Target, a calcium-binding protein from Phenylobacterium sp. (possibly a single domain of it): MAKWEPQQGNWKHTLYGTDNGEWLVGYSSDDTIYANGGDDRADGVHGTDILDGGDGNDTLDGGTGTDYLTGGLGADTFLVGANGGWDIIYDYHREQGDMIAVKKAGTTDYTVEVRDGDTFVNFGNGDGIVLVGYTSFTSNDLTFY

Starting design, a 72-residue minibinder: DMFAGMTLEEKADQMDIMIDEYLAQMDKYMAKLEKDPNDKKALAKFNMYEEKFLKMLEMNRKTKMERIKQNQ

Predicted starting complex, target first:
């Protein structure tokens, strides 16, 4: 957890990992997490968060709210869905082993639209993702859990 | 075990509820600390709920990973 600042009104912070595997947590605020090297876990929880896994095999969970996710190099897991809102995933690379894991909300139905070089996947109930610069989407890109 | 008899999905849903409850308590005591940074009782409560929150978040994450593995 980043340094707590009691005079800030709404507490927000920027978290920096090392080159080791770490667990970084944003809590309620709008946070920015740079996990750097190592196999990391980043949880935004609530708020509008920016999560950057860096190098290594990272797991990124933006939580609720609109979140901006960058996996970086390596095989990364993006956890989305189930009242998470719309998350923006900037560098999804299935060929690097990246995986999108979607929490079921009673169904695995979704719709897909490719627009201006980006893929929009709508899970319903206000949940979805944008895969920026990715137009080769198939159902094999998603693992529902 | 407060989750005895639950499926992995039910367990995860209950953990989400508890995570939200603990986070709300942390926000409450953070607001008190913003008004009085020397309120030691509020700080103790904040730390207690933070510990509960982080423990539950880790348990929930383990449950999510298990569910993902079962569906691959």
């Amino acid at each position: 957890m980043a340094k707590w600042e009691p005079q800030q009104g709404n507490w927000k912070h920027t978290l920096y990992g090392t080159d080791n595997g770490e667990w970084l947590v944003g809590y309620s605020s709008d946070d920015t997490i740079y996990a750097n090297g190592g196999d990391d876990r980043a949880d935004g929880v609530h708020g509008t968060d920016i999560l950057d896994g860096g190098d290594g095999n990272d797991t990124l969970d933006g939580g609720t709210g609109t979140d901006y996710l960058t996996g970086g190099l390596g095989a990364d897991t993006f956890l989305v869905g189930a009242n998470g809102g719309w998350d923006i995933i900037y560098d999804y690379h299935r060929e690097q082993g990246d995986m999108i894991a979607v929490k079921k909300a009673g169904t695995t139905d979704y719709t897909v639209e490719v627009r201006d070089g980006d893929t929009f996947v709508n899970f319903g109930n206000g949940d979805g993702i944008v895969l920026v610069g990715y137009t080769s989407f198939t159902s094999n890109d998603l693992t529902f859990y | 075990d407060m989750f005895a008899g639950m499926t992995l999905e039910e367990k995860a849903d209950q953990m989400d509820i508890m995570i939200d409850e603990y986070l709300a308590q942390m926000d409450k005591y953070m607001a008190k600390l913003e008004k009085d940074p020397n309120d030691k009782k509020a700080l103790a409560k904040f730390n207690m709920y933070e510990e509960k929150f982080l423990k539950m978040l880790e348990m929930n994450r383990k449950t999510k990973m298990e569910r993902i593995k079962q569906n691959q």

The site ran across the target's strands, including Trp23, Val25, Arg41, Asp61, Met99 and Tyr145, and onto loops bearing Trp4, Tyr27, Ser28 and His46. Two binder helices lay against it. All structures and binding outcomes here were computed estimates, presumably reasonable but never measured. Each candidate was made from the baseline, the best design so far, and compared with it.

The first candidate, p.Glu58Asp, was a predicted gain for binding. Both acids, on the binder's second helix, rested against target Trp23 and formed a salt bridge with target Arg41. A side chain shorter by one methylene may have held the charge in place with less flexibility to give up, though the unchanged contacts did not explain the gain. Asp58 was carried forward.

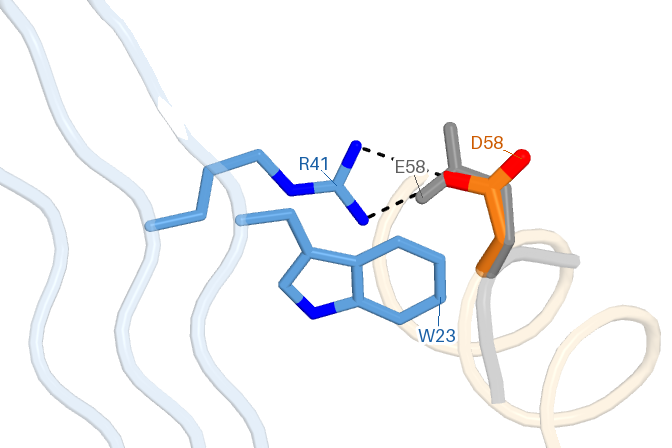
Close-up of p.Glu58Asp, with the old side chain in gray, the new one in orange, and target Trp23 and Arg41 in blue. In every panel, a dashed line is a polar contact in that particular model; some don't hold up in repeat predictions, and the text doesn't count them.

For p.Arg61His, the computed binding verdict was favorable. The binder's arginine, on the second helix, had paired with target Asp43 and touched target Leu79, but also pressed against the like-charged target Arg41. Histidine hydrogen-bonded to that Arg41 and nestled against it and target Thr59. Replacing repulsion with a hydrogen bond from a mostly neutral ring probably outweighed the lost salt bridge. His61 joined the baseline.

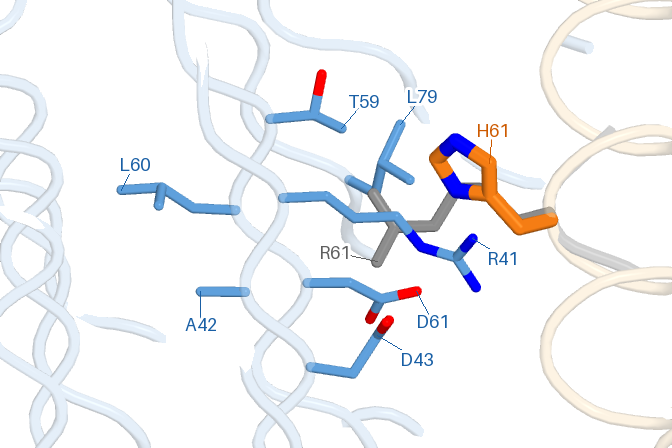
The p.Arg61His mutation among target residues including Arg41, Asp43, Thr59 and Leu79.

With p.Leu23Gln engineered into the binder, the target was predicted to find it a looser partner. On the first helix, glutamine kept leucine's contacts with target Tyr27, Ser28 and His46 and added a hydrogen bond to the Ser28 backbone. That bond apparently did not repay the cost of stripping water from an amide where a nonpolar side chain had sat. Leu23 stayed.

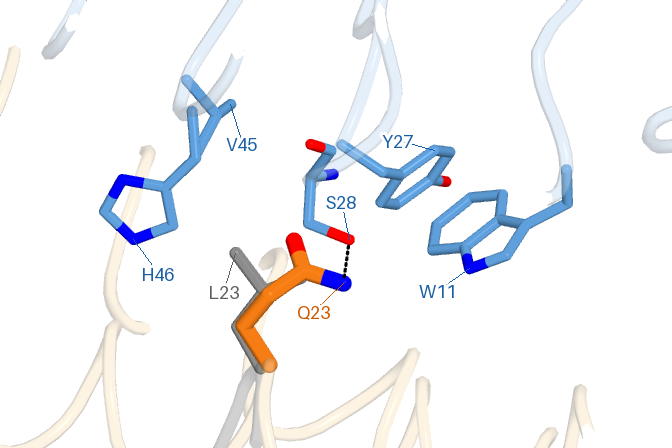
Close-up of p.Leu23Gln near target Tyr27, Ser28, Val45 and His46.

The p.Lys52Glu mutation was modelled as roughly binding-neutral. Neither side chain at this second-helix position made lasting contact with the target, which probably explained why even a charge reversal mattered so little. The baseline kept Lys52.

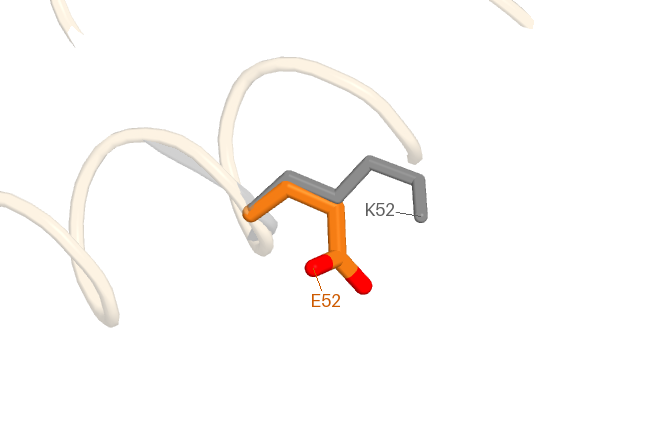
The p.Lys52Glu mutation, with no target residue near enough to draw.

For p.Phe53Asp, the predicted verdict was strongly unfavorable. Phenylalanine had reached from the second helix to cover target Val25, Tyr27 and Val45, whereas aspartate only grazed Tyr27. Binder Leu57 also lost contact with target Val25 and Asp43. A small, charged group seemed a poor cover for this hydrophobic patch, and Phe53 was retained.

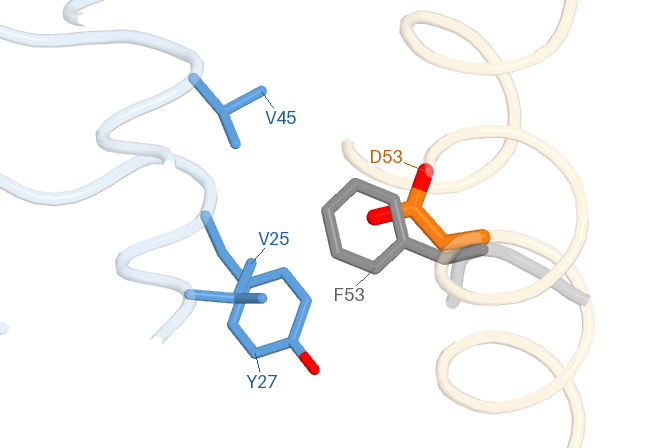
Close-up of p.Phe53Asp with target Val25, Tyr27 and Val45.

Introducing p.Asp58Asn made the binder a far looser partner in the prediction. Aspartate had leaned on target Trp23 and paired with target Arg41. The variant could not be placed reliably on the target, so its contacts were unknown. Since asparagine has nearly the same shape but no charge, the loss of the salt bridge was the likely cause. Asp58 remained.

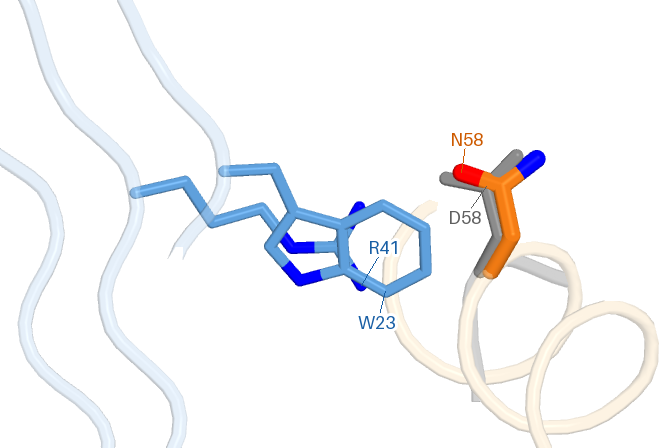
The p.Asp58Asn variant laid onto the baseline's pose beside target Trp23 and Arg41.

Next, p.Glu50Val was a computed loss for binding. The second-helix glutamate had formed a salt bridge with target Lys3 and lain against target Tyr27, hydrogen-bonding to it. Valine touched target Trp4 instead. Binder Asp27 switched its hydrogen bond from target Ser28 to Tyr27, while binder Phe53 and Leu54 parted from that tyrosine. The glutamate may therefore have helped position the ring for its neighbours, and it was kept.

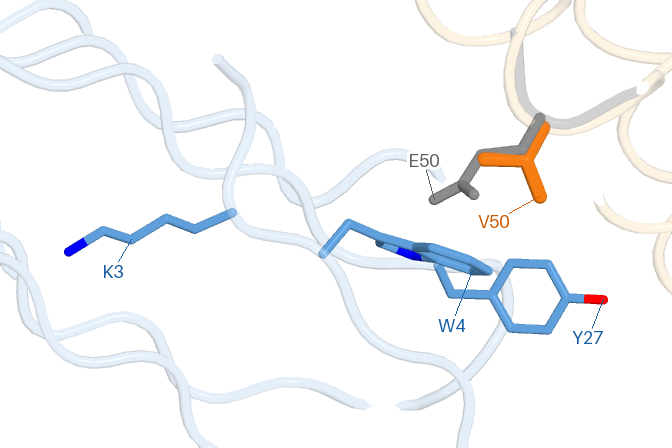
Close-up of p.Glu50Val with target Lys3, Trp4 and Tyr27.

At the same position, p.Glu50Phe drew a strongly unfavorable binding prediction. Phenylalanine gave up glutamate's polar links to target Lys3 and Tyr27 and merely brushed target Trp4. The binder shifted on the target, and its Phe53 and Leu54 again lost target Tyr27. Nonpolar bulk appeared to be no substitute for the carboxylate, so Glu50 stayed.

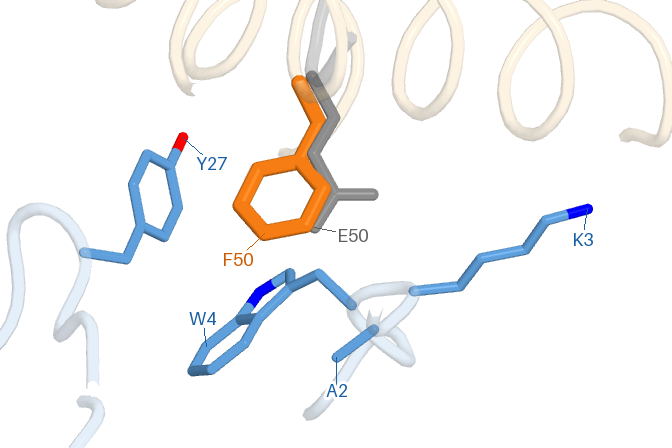
The p.Glu50Phe mutation beside target Ala2, Lys3, Trp4 and Tyr27.

With p.Ile68Glu in place, the target was expected to find the binder a much looser partner. Isoleucine, late in the second helix, had sat against target Met99, Ala101 and Tyr145. No dependable arrangement of the complex emerged for glutamate, so its contacts could not be read. Burying a charge against this largely nonpolar surface would plausibly be costly. The baseline kept Ile68.

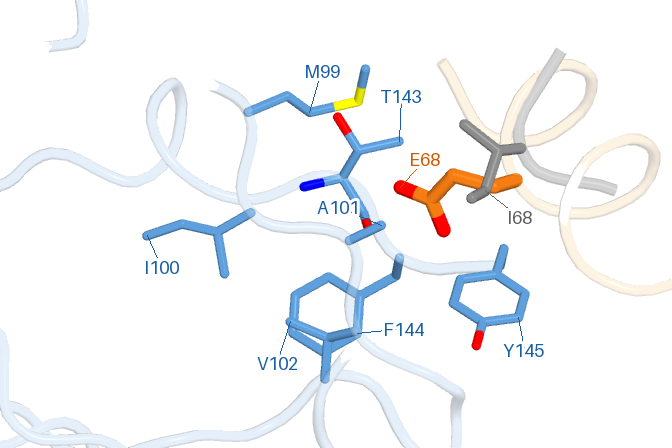
The p.Ile68Glu variant laid onto the baseline's pose near target Met99, Ala101 and Tyr145.

The p.Met30Leu candidate was about neutral for predicted binding. Methionine on the first helix had touched target Trp4, Pro6 and Trp11; leucine held Trp4 and Pro6 but no longer reached Trp11. Either hydrophobic side chain seemed adequate here, and with no clear gain, Met30 remained.

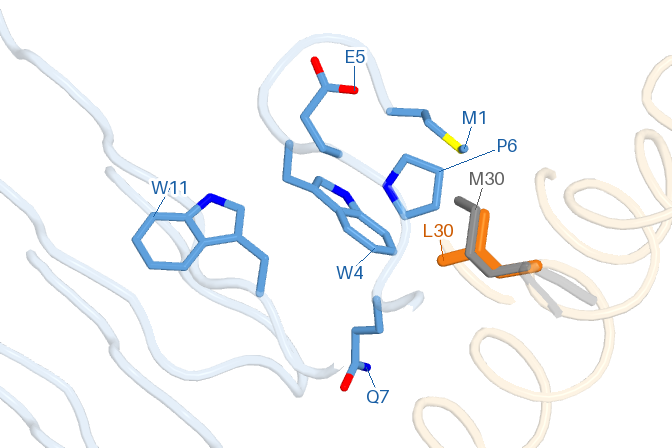
Close-up of p.Met30Leu with target residues including Trp4, Pro6 and Trp11.

On p.Asp16Ser, the modelled binding verdict was unfavorable. The first-helix aspartate had formed a salt bridge with target Lys103, which serine scarcely reached. Binder Asp13 also lost its bridge to that lysine, and binder Arg67 its hydrogen bond to the backbone of target Tyr145. A negative charge at binder position 16 probably steadied this whole polar cluster. Asp16 was retained.

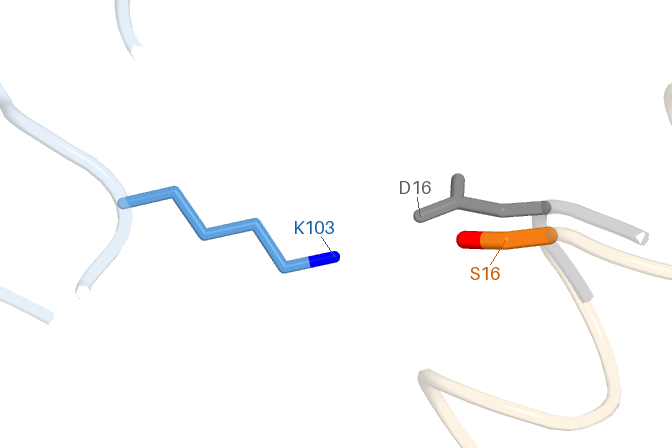
The p.Asp16Ser mutation beside target Lys103.

Engineering in p.Arg67Leu gave the target a predicted tighter partner. Near the end of the second helix, arginine had lain on target Tyr145 and hydrogen-bonded to its backbone, but brought a positive charge close to target Lys103. Leucine kept the packing against the tyrosine, with neither the bond nor the charge. As at binder position 61, relief from repulsion seemed worth more than a polar contact. Leu67 entered the baseline.

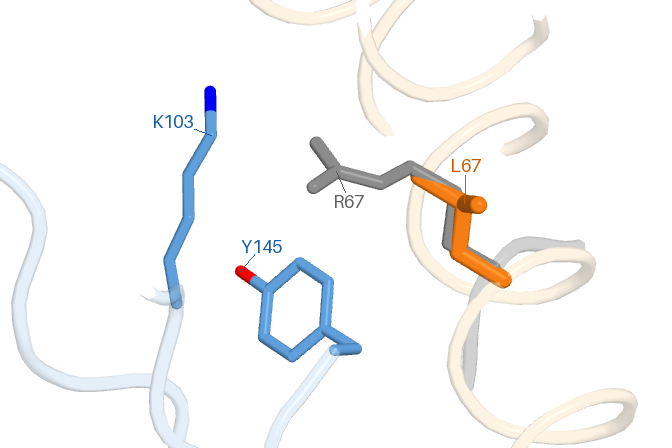
Close-up of p.Arg67Leu with target Lys103 and Tyr145.

On that baseline, p.Asp16Glu was computed to be essentially binding-neutral. The longer acid preserved the salt bridge to target Lys103. Together with the serine result, this suggested that charge mattered more than length at this position. Asp16 was left in place.

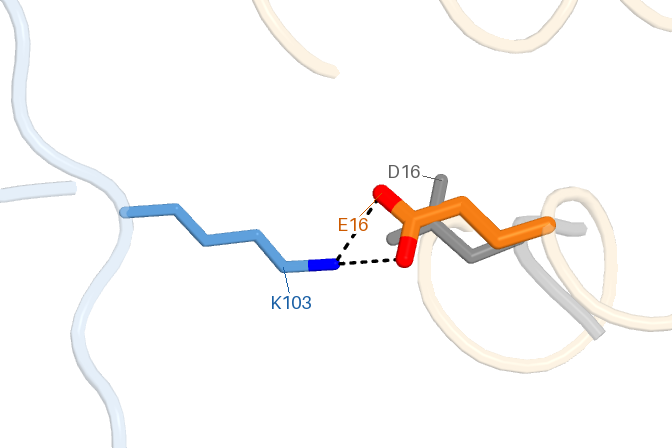
Close-up of p.Asp16Glu with target Lys103.

For p.Asp20Thr, the binding prediction was unfavorable. Aspartate on the first helix had hydrogen-bonded to target His46, while threonine simply rested against it. Its shorter, uncharged side chain was presumably less able to offer the histidine a well-placed acceptor. The baseline kept Asp20.

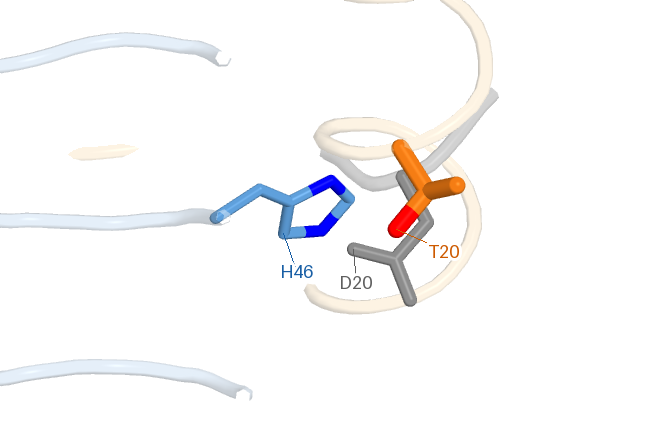
The p.Asp20Thr mutation next to target His46.

Carrying p.Leu57Met, the binder was modelled as a largely unchanged partner. Midway along the second helix, methionine kept leucine's contacts with target Trp23 and Asp43, and its backbone still hydrogen-bonded to target Arg41. Target Val25 lost contact with both this residue and binder Leu54, apparently at little cost while a similar hydrophobic side chain filled the space. Leu57 stayed.

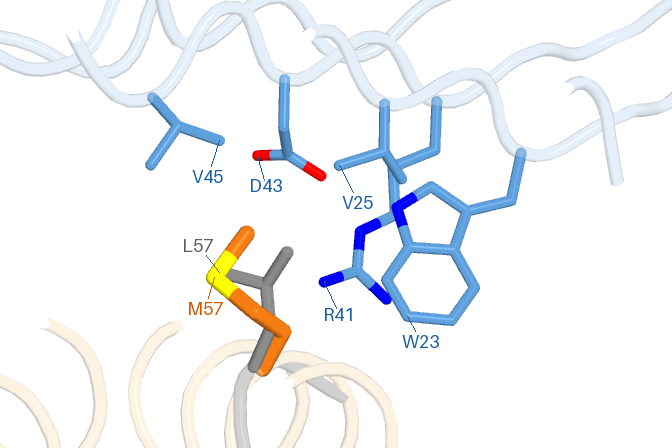
Close-up of p.Leu57Met near target Trp23, Val25, Arg41 and Asp43.

The p.Phe53Thr mutation was a predicted loss for binding. Of phenylalanine's target partners, threonine kept Tyr27 but not Val25 or Val45. Binder Leu23 and Leu57 both picked up target Val45, but the former lost target Ser28 and the latter target Val25 and Asp43. As with aspartate, a small polar residue seemed unable to stand in for the ring, even with this repacking. Phe53 remained.

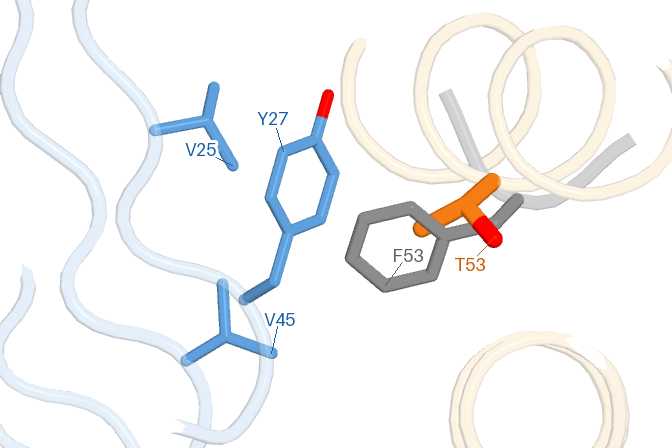
The p.Phe53Thr mutation with target Val25, Tyr27 and Val45.

The computed verdict on p.Asp58Gly was strongly unfavorable. Glycine had only glancing contact with target Trp23 and Arg41, where aspartate had supplied packing and a salt bridge. Glycine may also have loosened the helix, but the missing charge was the explanation it shared with asparagine. Asp58 was kept.

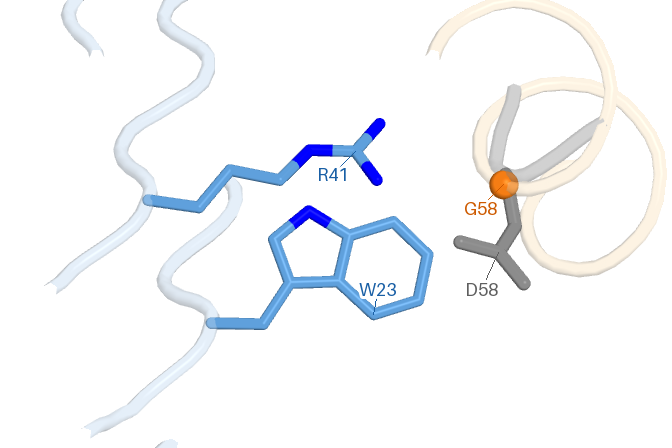
Close-up of p.Asp58Gly with target Trp23 and Arg41.

With p.Gln72Trp built in, the target was predicted to find the binder a looser partner. The binder's last residue, in a loop, had only skimmed target Met99 and Thr143, and tryptophan settled against Met99. The contacts did not account for this loss. Gln72 stayed.

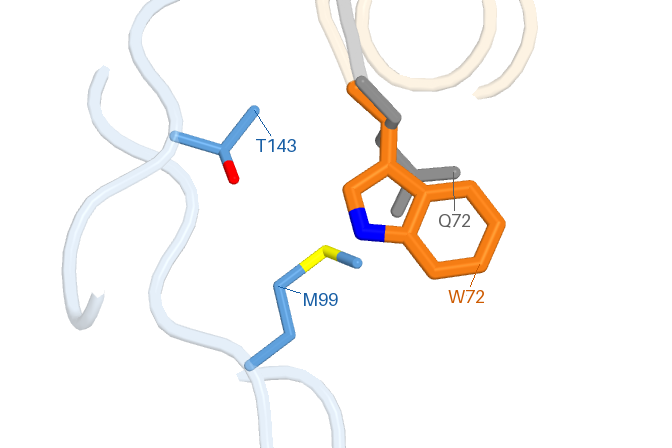
The p.Gln72Trp mutation beside target Met99 and Thr143.

The p.Lys64Gly candidate was a modelled loss for binding. The second-helix lysine had formed a salt bridge with target Asp61 and lain along target Tyr145; glycine kept only a faint contact with the tyrosine. Binder Asn71 gained a hydrogen bond to the backbone of target Phe144, but binder Asp13 lost its bridge to target Lys103, and binder His61 its hydrogen bond to target Arg41. Lysine's charge, reach and preference for helices may all have contributed. It was retained.

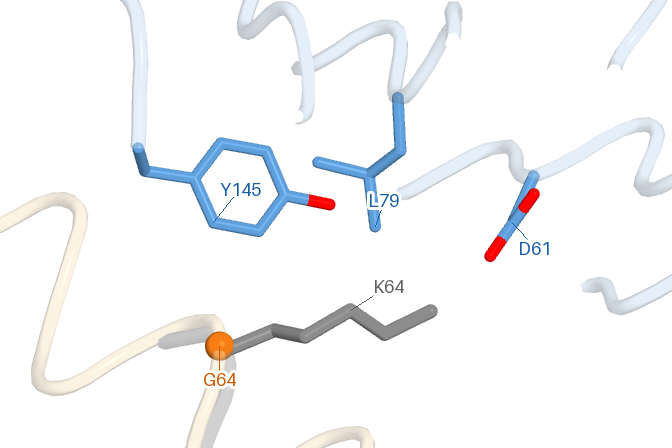
Close-up of p.Lys64Gly with target Asp61, Leu79 and Tyr145.

The best design of the series was p.Glu58Asp/p.Arg61His/p.Arg67Leu. It ranked far above the start in predicted binding, and its interface was modelled with confidence.

Final sequence: DMFAGMTLEEKADQMDIMIDEYLAQMDKYMAKLEKDPNDKKALAKFNMYEEKFLKMLDMNHKTKMELIKQNQ

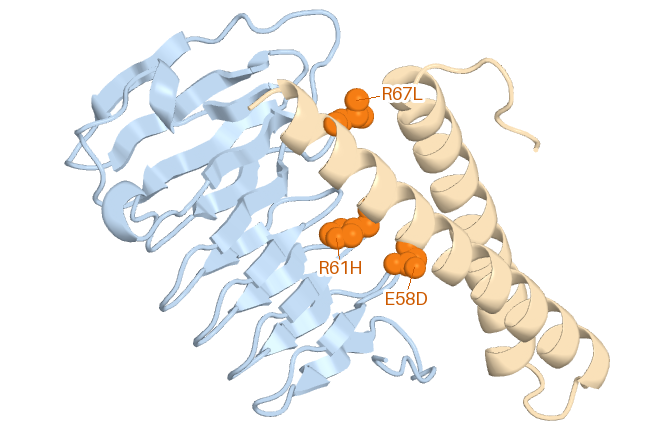
The whole final complex, with the target in pale blue, the binder in pale orange, and the side chains of p.Glu58Asp/p.Arg61His/p.Arg67Leu as orange spheres.

Overall, the predictions favored hydrophobic side chains over the target's nonpolar patches: a large ring at binder position 53 for target Val25, Tyr27 and Val45, leucine at binder 23 beside target Tyr27 and His46, and isoleucine at binder 68 for target Met99, Ala101 and Tyr145. Leucine and methionine served about equally at binder 30 and 57.

Around these, they favored matched polar partners. Acids suited binder 58 (aspartate over glutamate) opposite target Arg41, binder 16 (either length) opposite target Lys103, binder 20 opposite target His46, and binder 50 opposite target Tyr27. Lysine suited binder 64, facing target Asp61.

The predictions argued against arginine near target Arg41 or Lys103, where binder His61 and Leu67 fared better. They also disfavored polar or charged groups at the hydrophobic anchors, neutral replacements for the paired acids, glycine in place of a salt-bridging residue, and a bulky tryptophan at the binder's C-terminus.